Fitting a nanobody to a PepSY domain-containing protein

How does one binding surface accommodate both grease and charge? Nonpolar side chains gain from being buried, while charged ones pay for losing their water unless they find a partner. Our target, a PepSY domain-containing protein from Gammaproteobacteria, posed that problem with a site that mixed hydrophobic residues with strands rich in glutamate.

Here is the target sequence: MLLLVGSAVGDQPWESLHGEVRRGEVVPLDTILDWLEAHYIGDVLEVEVEREDGYVEYEIKLLGPQGQVVEFEFDGHNGQLMAIEGVRINDMRR

And here is the starting nanobody: QLQLVESGGGLVQPGGSLRLSCEASGFDVEDHYMGWYRQAPGKQRELVAYIAVEGDTNYADSVKGRFTISRDNAKNTVYLQMNSLRPEDTAIYYCAKLVFRGGRVKDAYWGKGTPVTVSS

Here is the predicted structure of the unmutated complex.
Amino acid sequence: MLLLVGSAVGDQPWESLHGEVRRGEVVPLDTILDWLEAHYIGDVLEVEVEREDGYVEYEIKLLGPQGQVVEFEFDGHNGQLMAIEGVRINDMRR
Amino acid sequence: QLQLVESGGGLVQPGGSLRLSCEASGFDVEDHYMGWYRQAPGKQRELVAYIAVEGDTNYADSVKGRFTISRDNAKNTVYLQMNSLRPEDTAIYYCAKLVFRGGRVKDAYWGKGTPVTVSS
Repeated sequence: MLLLVGSAVGDQPWESLHGEVRRGEVVPLDTILDWLEAHYIGDVLEVEVEREDGYVEYEIKLLGPQGQVVEFEFDGHNGQLMAIEGVRINDMRR
Repeated sequence: QLQLVESGGGLVQPGGSLRLSCEASGFDVEDHYMGWYRQAPGKQRELVAYIAVEGDTNYADSVKGRFTISRDNAKNTVYLQMNSLRPEDTAIYYCAKLVFRGGRVKDAYWGKGTPVTVSS
């Protein structure tokens, strides 16, 4: 993942700790999917790209081995996993 | 139903240490950004530390090197180890589940807090 430094939206006390990513530049989806496959069991059901105030977020749904649908939310600019939503998530961890 | 229960606060002398605990229920701490806020009297609530889903930790400059956030996923608990405490660390400390969006904390769900007083 390529991290680009820049101010995106106002100042947060934590931007220096996270690094800053310029708007409009995103981590390639394939990079995120490769990471996800390396860490979680499941088949990709859906990829959604959300845009909010110029920020890009990837939302990826996996179908787990017990039929569970688990959603993974990634920051599209630095590739960080932001949240995991669903049930029986632990059964999908590698 | 989501619950966060903070504990471990108290009165301590400058230079002392405290360990705060935050037991979560209704969700797993390993699946979300978790953090600690503090609010001193007459001040705005400020985020002092957080731990990312992937385990990376981050700190406000005012506490870096003195505070350590960690978690125990088996106990569904987040900790804040506070060393070398100073009078300016006096505050009510709140554990929070964080929602980052657009490079910023957009929402936080937090408990009732645990008070920490650092004085001679």

Numbering runs sequentially along each chain and follows no antibody scheme. All the structures and binding effects here were computed, and would need experiments to confirm them. A script chose the changes, making each design from the best one so far, which I will call the template.

At the start, the binder's CDR1 loop lay against target I84 and R93. CDR2 touched target W14, L17, W35, L81 and M82, and CDR3 reached from target H18 and M82 to the glutamates E52 and E57.

We began with D31E, for which the model predicted greatly impaired binding. In CDR1, D31 had made a backbone-to-backbone hydrogen bond with target I84, rested against that residue and formed a salt bridge with target R93. Glutamate kept the charge and added one methylene, yet the complex could no longer be placed reliably. That suggested a position sensitive to geometry as well as charge.

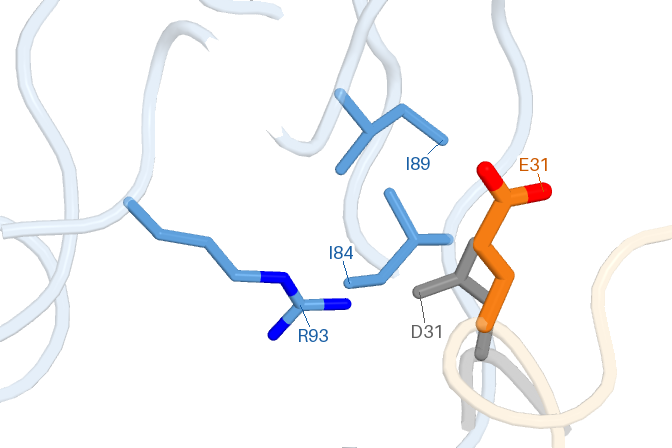
D31E is shown near target I84, I89 and R93, with the old side chain gray, the new one orange and target residues blue. The close-ups each come from a single predicted structure, whose polar contacts are dashed; a bond that most other predictions lack is treated as absent in the text.

Y33F yielded a binder predicted to grip the target far more firmly than the template did. This CDR1 tyrosine had leaned on target M82, and phenylalanine reached both M82 and L17. Binder F100 also gained target L17, while binder Q3 and L4 met target M1 and L3. Removing the hydroxyl probably let the ring settle among nonpolar neighbors without the cost of burying a polar group. This design became the template.

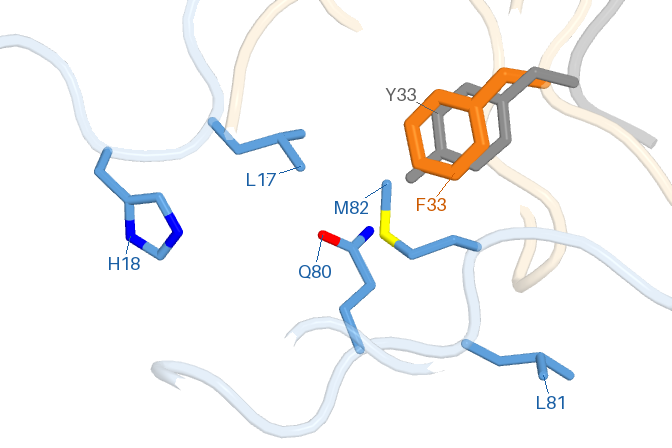
Y33F is shown with target L17, H18, Q80, L81 and M82.

The binder was next altered by N58D, and its predicted grip loosened. In the new template, N58 of CDR2 lay against target W14, whereas aspartate only grazed target L17. A backbone hydrogen bond between binder G103 and target L17 also disappeared. The two side chains are almost the same shape, so the likely trouble was a charge beside a hydrophobic patch.

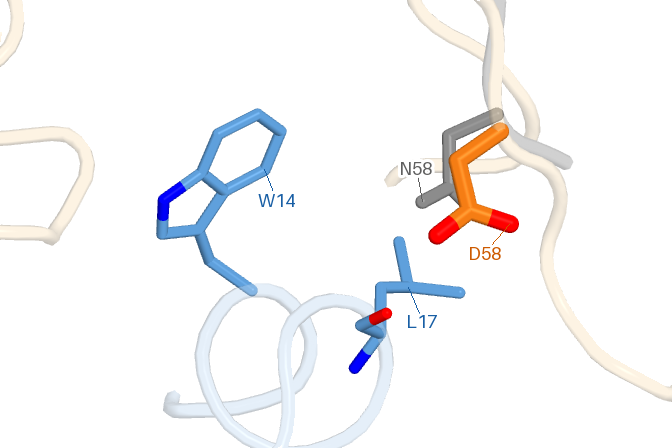
N58D is shown beside target W14 and L17.

As far as computed binding went, R101N was strongly detrimental. R101 in CDR3 had lain along target E52 and formed a salt bridge with target E57. Asparagine offered a hydrogen bond to E52 instead, the binder shifted, and its framework residue L47 left target W14 and E15. A short, neutral amide was apparently a poor substitute for a long cation facing acidic strands.

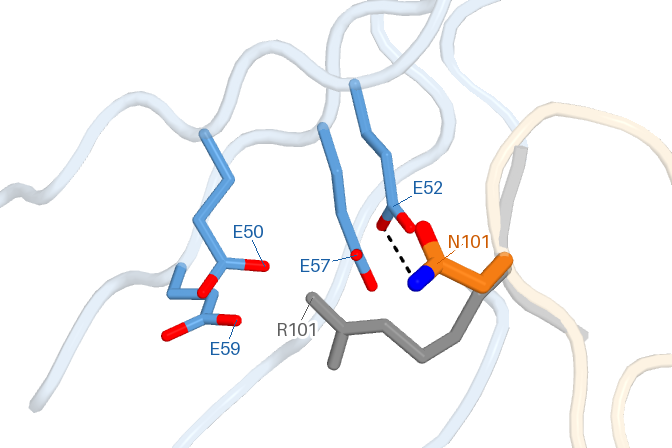
R101N is shown among target E50, E52, E57 and E59.

For D31P/A108I, the prediction was much weaker binding. D31 had held target I84 and R93, while A108 in CDR3 had only skimmed target L4, V5 and G6. No dependable structure emerged to show new contacts. Proline lacks both a charge and a backbone NH, which made it a natural suspect, although the bulkier isoleucine may have contributed.

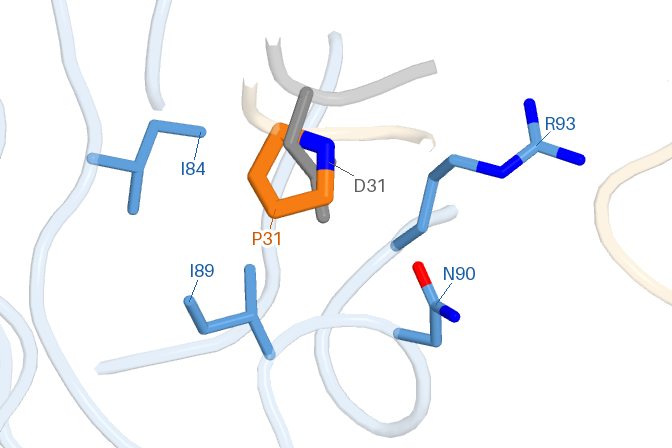
D31P is shown with target I84, I89, N90 and R93.

Y59F/G102L gave a design expected to hold on about as firmly as the template, which was retained. Either ring at binder position 59 merely brushed target W14. In CDR3, leucine kept glycine's backbone hydrogen bond to target E57 and added packing against target E52, Y55 and E57. However, binder K106 lost its salt bridge to target E52, and binder F33 lost target L17. Gains and losses may have cancelled.

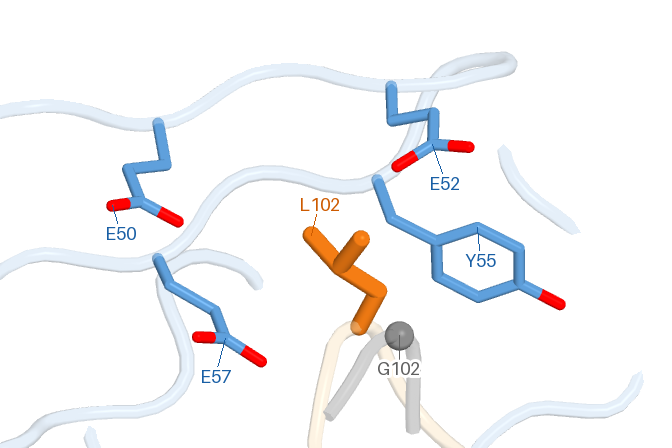
G102L is shown against target E50, E52, Y55 and E57.

With N58Q/G102N, the modelled grip slackened. Glutamine gave up the contact between binder N58 and target W14 and scarcely reached target L17. Asparagine at 102 touched target E52 and Y55, but the backbone hydrogen bond to target E57 was gone, as was the salt bridge from binder K106. Both changes surrendered an interaction, so either could have been responsible.

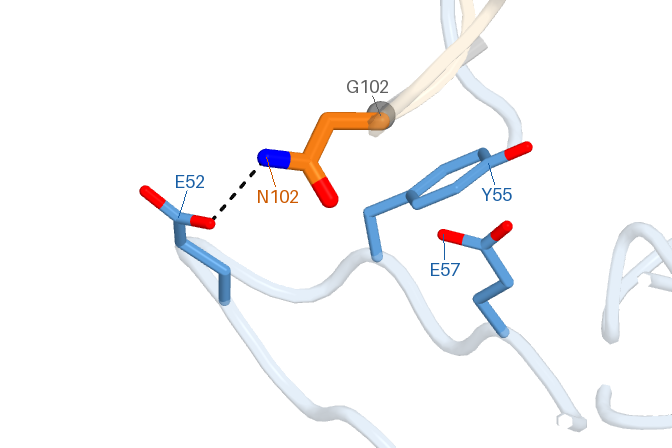
G102N is shown with target E52, Y55 and E57.

In terms of predicted binding, E54Y/G102W/A108L was very harmful. Tyrosine in CDR2 kept the contact with target L81 and added target W35 and H39. Tryptophan preserved the backbone bond to target E57 and spread over target E50, R51, E52, Y55 and E57. But leucine lost alanine's light touch on the target, the binder moved, and its N-terminal residues left target M1 and L3. Larger side chains had found more local contacts, perhaps at the expense of the overall fit.

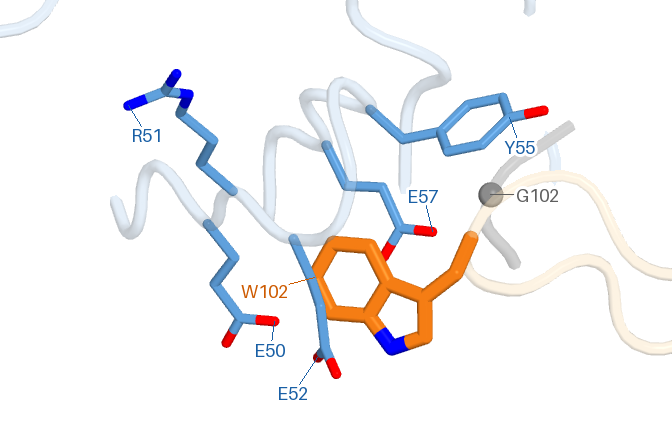
G102W is shown with target E50, R51, E52, Y55 and E57.

The calculation for F33T/Y59F/F100R returned impaired binding. Binder F33 and F100 had both rested on target L17 and M82. Threonine stayed with M82 and hydrogen-bonded to its backbone, arginine turned to a salt bridge with target D75, and binder F59 made no lasting contact. In the shifted complex, the new polar interactions apparently did not repay the loss of aromatic packing.

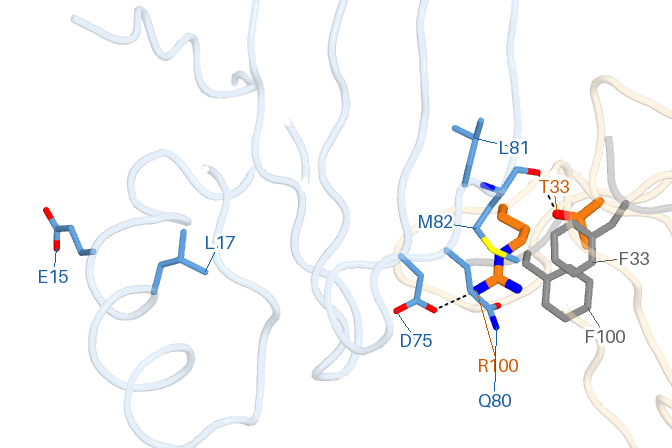
F100R and F33T are shown with target E15, L17, D75, Q80, L81 and M82.

E30F/Y50F produced a binder predicted to grip far less firmly than the template. E30 in CDR1 had formed a salt bridge with target R93, and phenylalanine found no stable partner. In CDR2, F50 kept target W14 and added target L17. Farther away, binder Y109 and W110 lost contacts with target L3 and L4. I would suspect the missing salt bridge first, though neither change was tested alone.

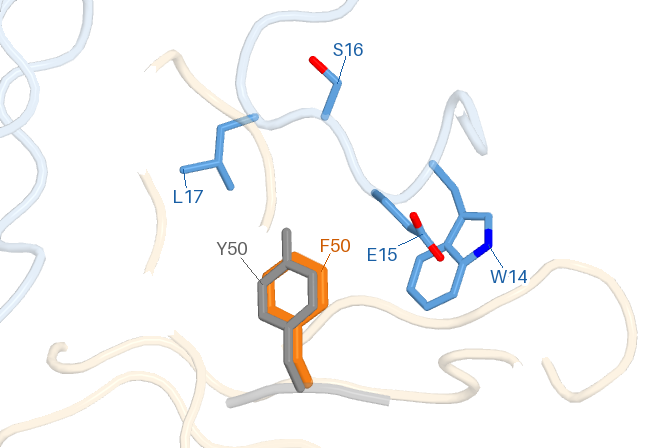
Y50F is shown near target W14, E15, S16 and L17.

The template was then altered by Y59M/R104N/Y109W, which loosened its computed hold. Binder Y59 had brushed target W14, binder R104 had touched target S16, and binder Y109 had lain on target L3 and V5. None of the replacements kept a steady contact, and the binder shifted, its first residues losing the target's N-terminus. The cost could not be assigned to any one change.

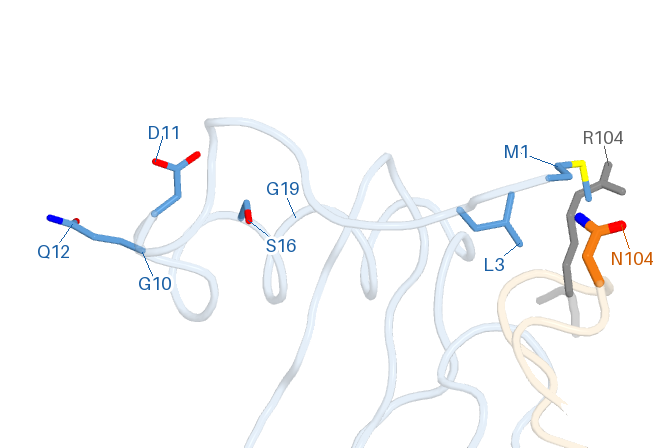
R104N is shown with target residues including G10, D11, Q12 and S16.

As for predicted binding, V105I was roughly neutral. This CDR3 valine had only grazed target V9, G10 and E15. Isoleucine settled against target A8 and made a backbone hydrogen bond with target G10. The contacts did not explain why this brought no clear benefit, and the change was not kept.

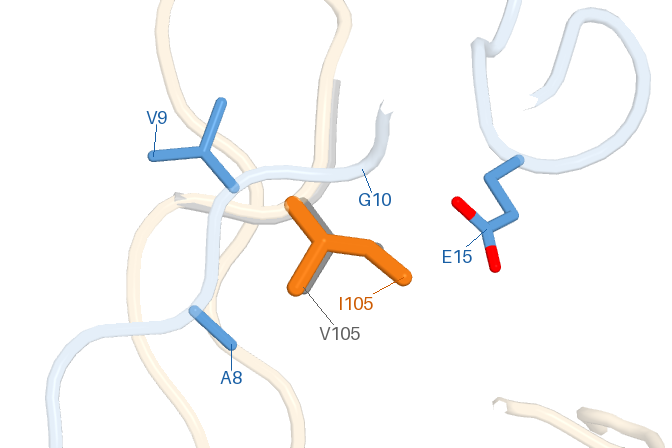
V105I is shown with target A8, V9, G10 and E15.

For N58S, the model reported weaker binding. Asparagine had rested against target W14, but serine made no consistent contact, and binder Y109 lost target L3. Serine is neutral, so charge could not be the whole story at 58. Aspartate, glutamine and serine had all lost W14, suggesting that asparagine's length and neutral amide mattered together.

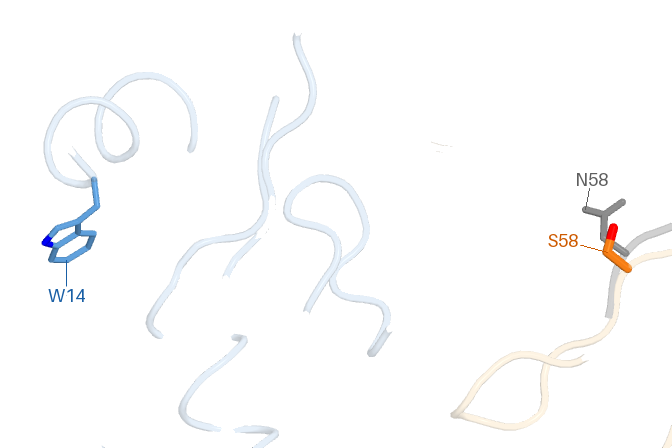
N58S is shown beside target W14.

D31S/F100P/V105A yielded a much weaker predicted grip than the template's. Serine preserved the backbone bond and packing with target I84 but lost the salt bridge to target R93. Proline kept target M82 and lost target L17, while alanine, like the valine before it, hardly touched the target. The binder also shifted. Losing an ion pair and an aromatic ring together was a plausible cause.

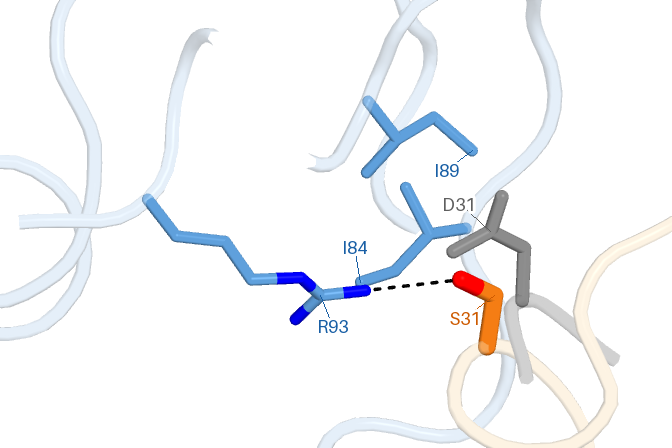
D31S is shown with target I84, I89 and R93.

After F100Y/R104S, the modelled hold was far looser. Where phenylalanine had packed against target L17 and M82, tyrosine only skirted target Q80 and M82. Serine lost arginine's contact with target S16, and the binder's first residues again left target M1 and L3 as it moved. A hydroxyl may have been unwelcome at 100, as at 33, but the change at 104 prevented a clean comparison.

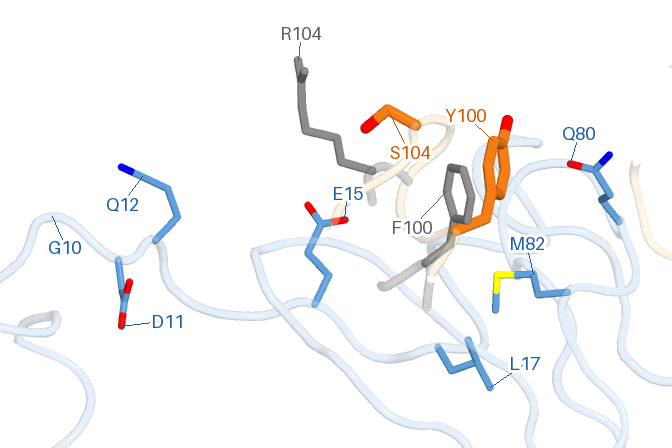
F100Y and R104S are shown with target residues including E15, L17, Q80 and M82.

As far as predicted binding went, Y59H/G102F was beneficial. Histidine gave up tyrosine's faint contact with target W14. Phenylalanine retained the backbone bond to target E57 and covered target E50, R51, E52, Y55 and E57. Binder R101 gained packing on target E57 and binder D56 a hydrogen bond to target Q80, although binder K106 lost its salt bridge. A flat ring can lie on a tyrosine and on the methylenes of charged residues, which probably helped here. Tryptophan had reached the same residues in a much poorer design, so either its bulk or its companion changes presumably made the difference. Both changes entered the template.

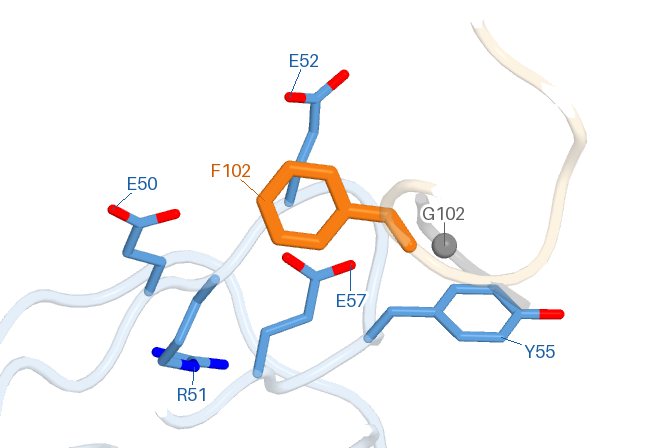
G102F is shown with target E50, R51, E52, Y55 and E57, the old binder laid onto the new pose.

The model's verdict on H59Y/F100I/V105P was improved binding, and these changes were kept. The restored tyrosine at 59 brushed target L17, where histidine had made no steady contact. F100 had by now packed only on target M82, and isoleucine reached target W14 as well. Proline replaced a disengaged valine and lay against target V9 and W14. Binder F33 also gained W14, while binder L47 and Y50 gained target L17. Together the changes seemed to gather a hydrophobic cluster around the target's tryptophan, with proline possibly steadying CDR3.

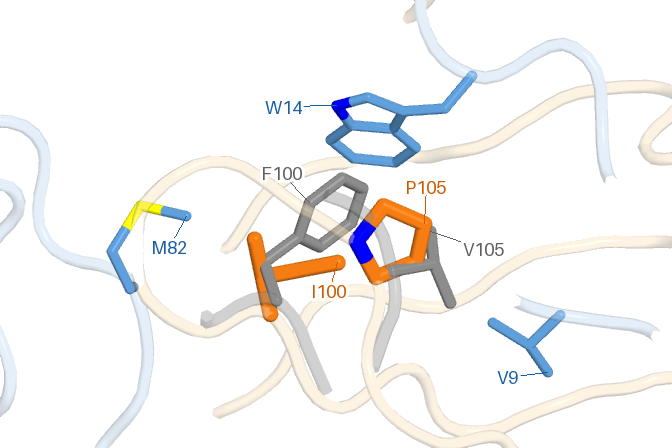
F100I and V105P are shown with target V9, W14 and M82, the old binder laid onto the new pose.

That design was the best overall. It differed from the start by Y33F/F100I/G102F/V105P and was predicted to bind far better, with a confidently modelled interface.

Here is its sequence: QLQLVESGGGLVQPGGSLRLSCEASGFDVEDHFMGWYRQAPGKQRELVAYIAVEGDTNYADSVKGRFTISRDNAKNTVYLQMNSLRPEDTAIYYCAKLVIRFGRPKDAYWGKGTPVTVSS

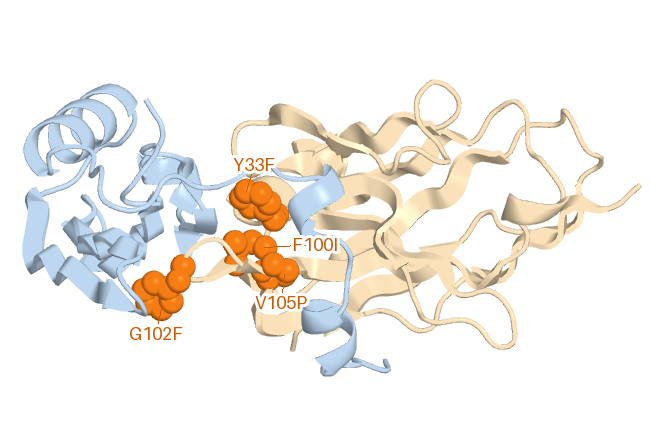
The whole final complex is shown with the target pale blue, the binder pale orange and the side chains that differ from the start as orange spheres.

So what did this target want? Around target W14, L17 and M82, the predictions favored nonpolar packing. The clearest case was phenylalanine at binder position 33, while isoleucine at 100 and proline at 105 were supported as part of a group. Binder L47 and Y50 lined the same patch, and asparagine was preferred at 58. Against the acidic strands, the predictions favored arginine at 101, which ended up pairing with target E50, E57, E59 and E73, beside a phenylalanine at 102 with its backbone hydrogen bond intact. Opposite target R93, they favored keeping binder E30 and D31, the latter also holding target I84.

The predictions argued against replacing binder D31, N58 or R101, even when the substitute looked conservative, and against polar groups at 33 and probably 100. They also gave reason to look beyond any new local contact, since the designs that shifted the binder and pulled its first residues off the target's N-terminus all fared worse.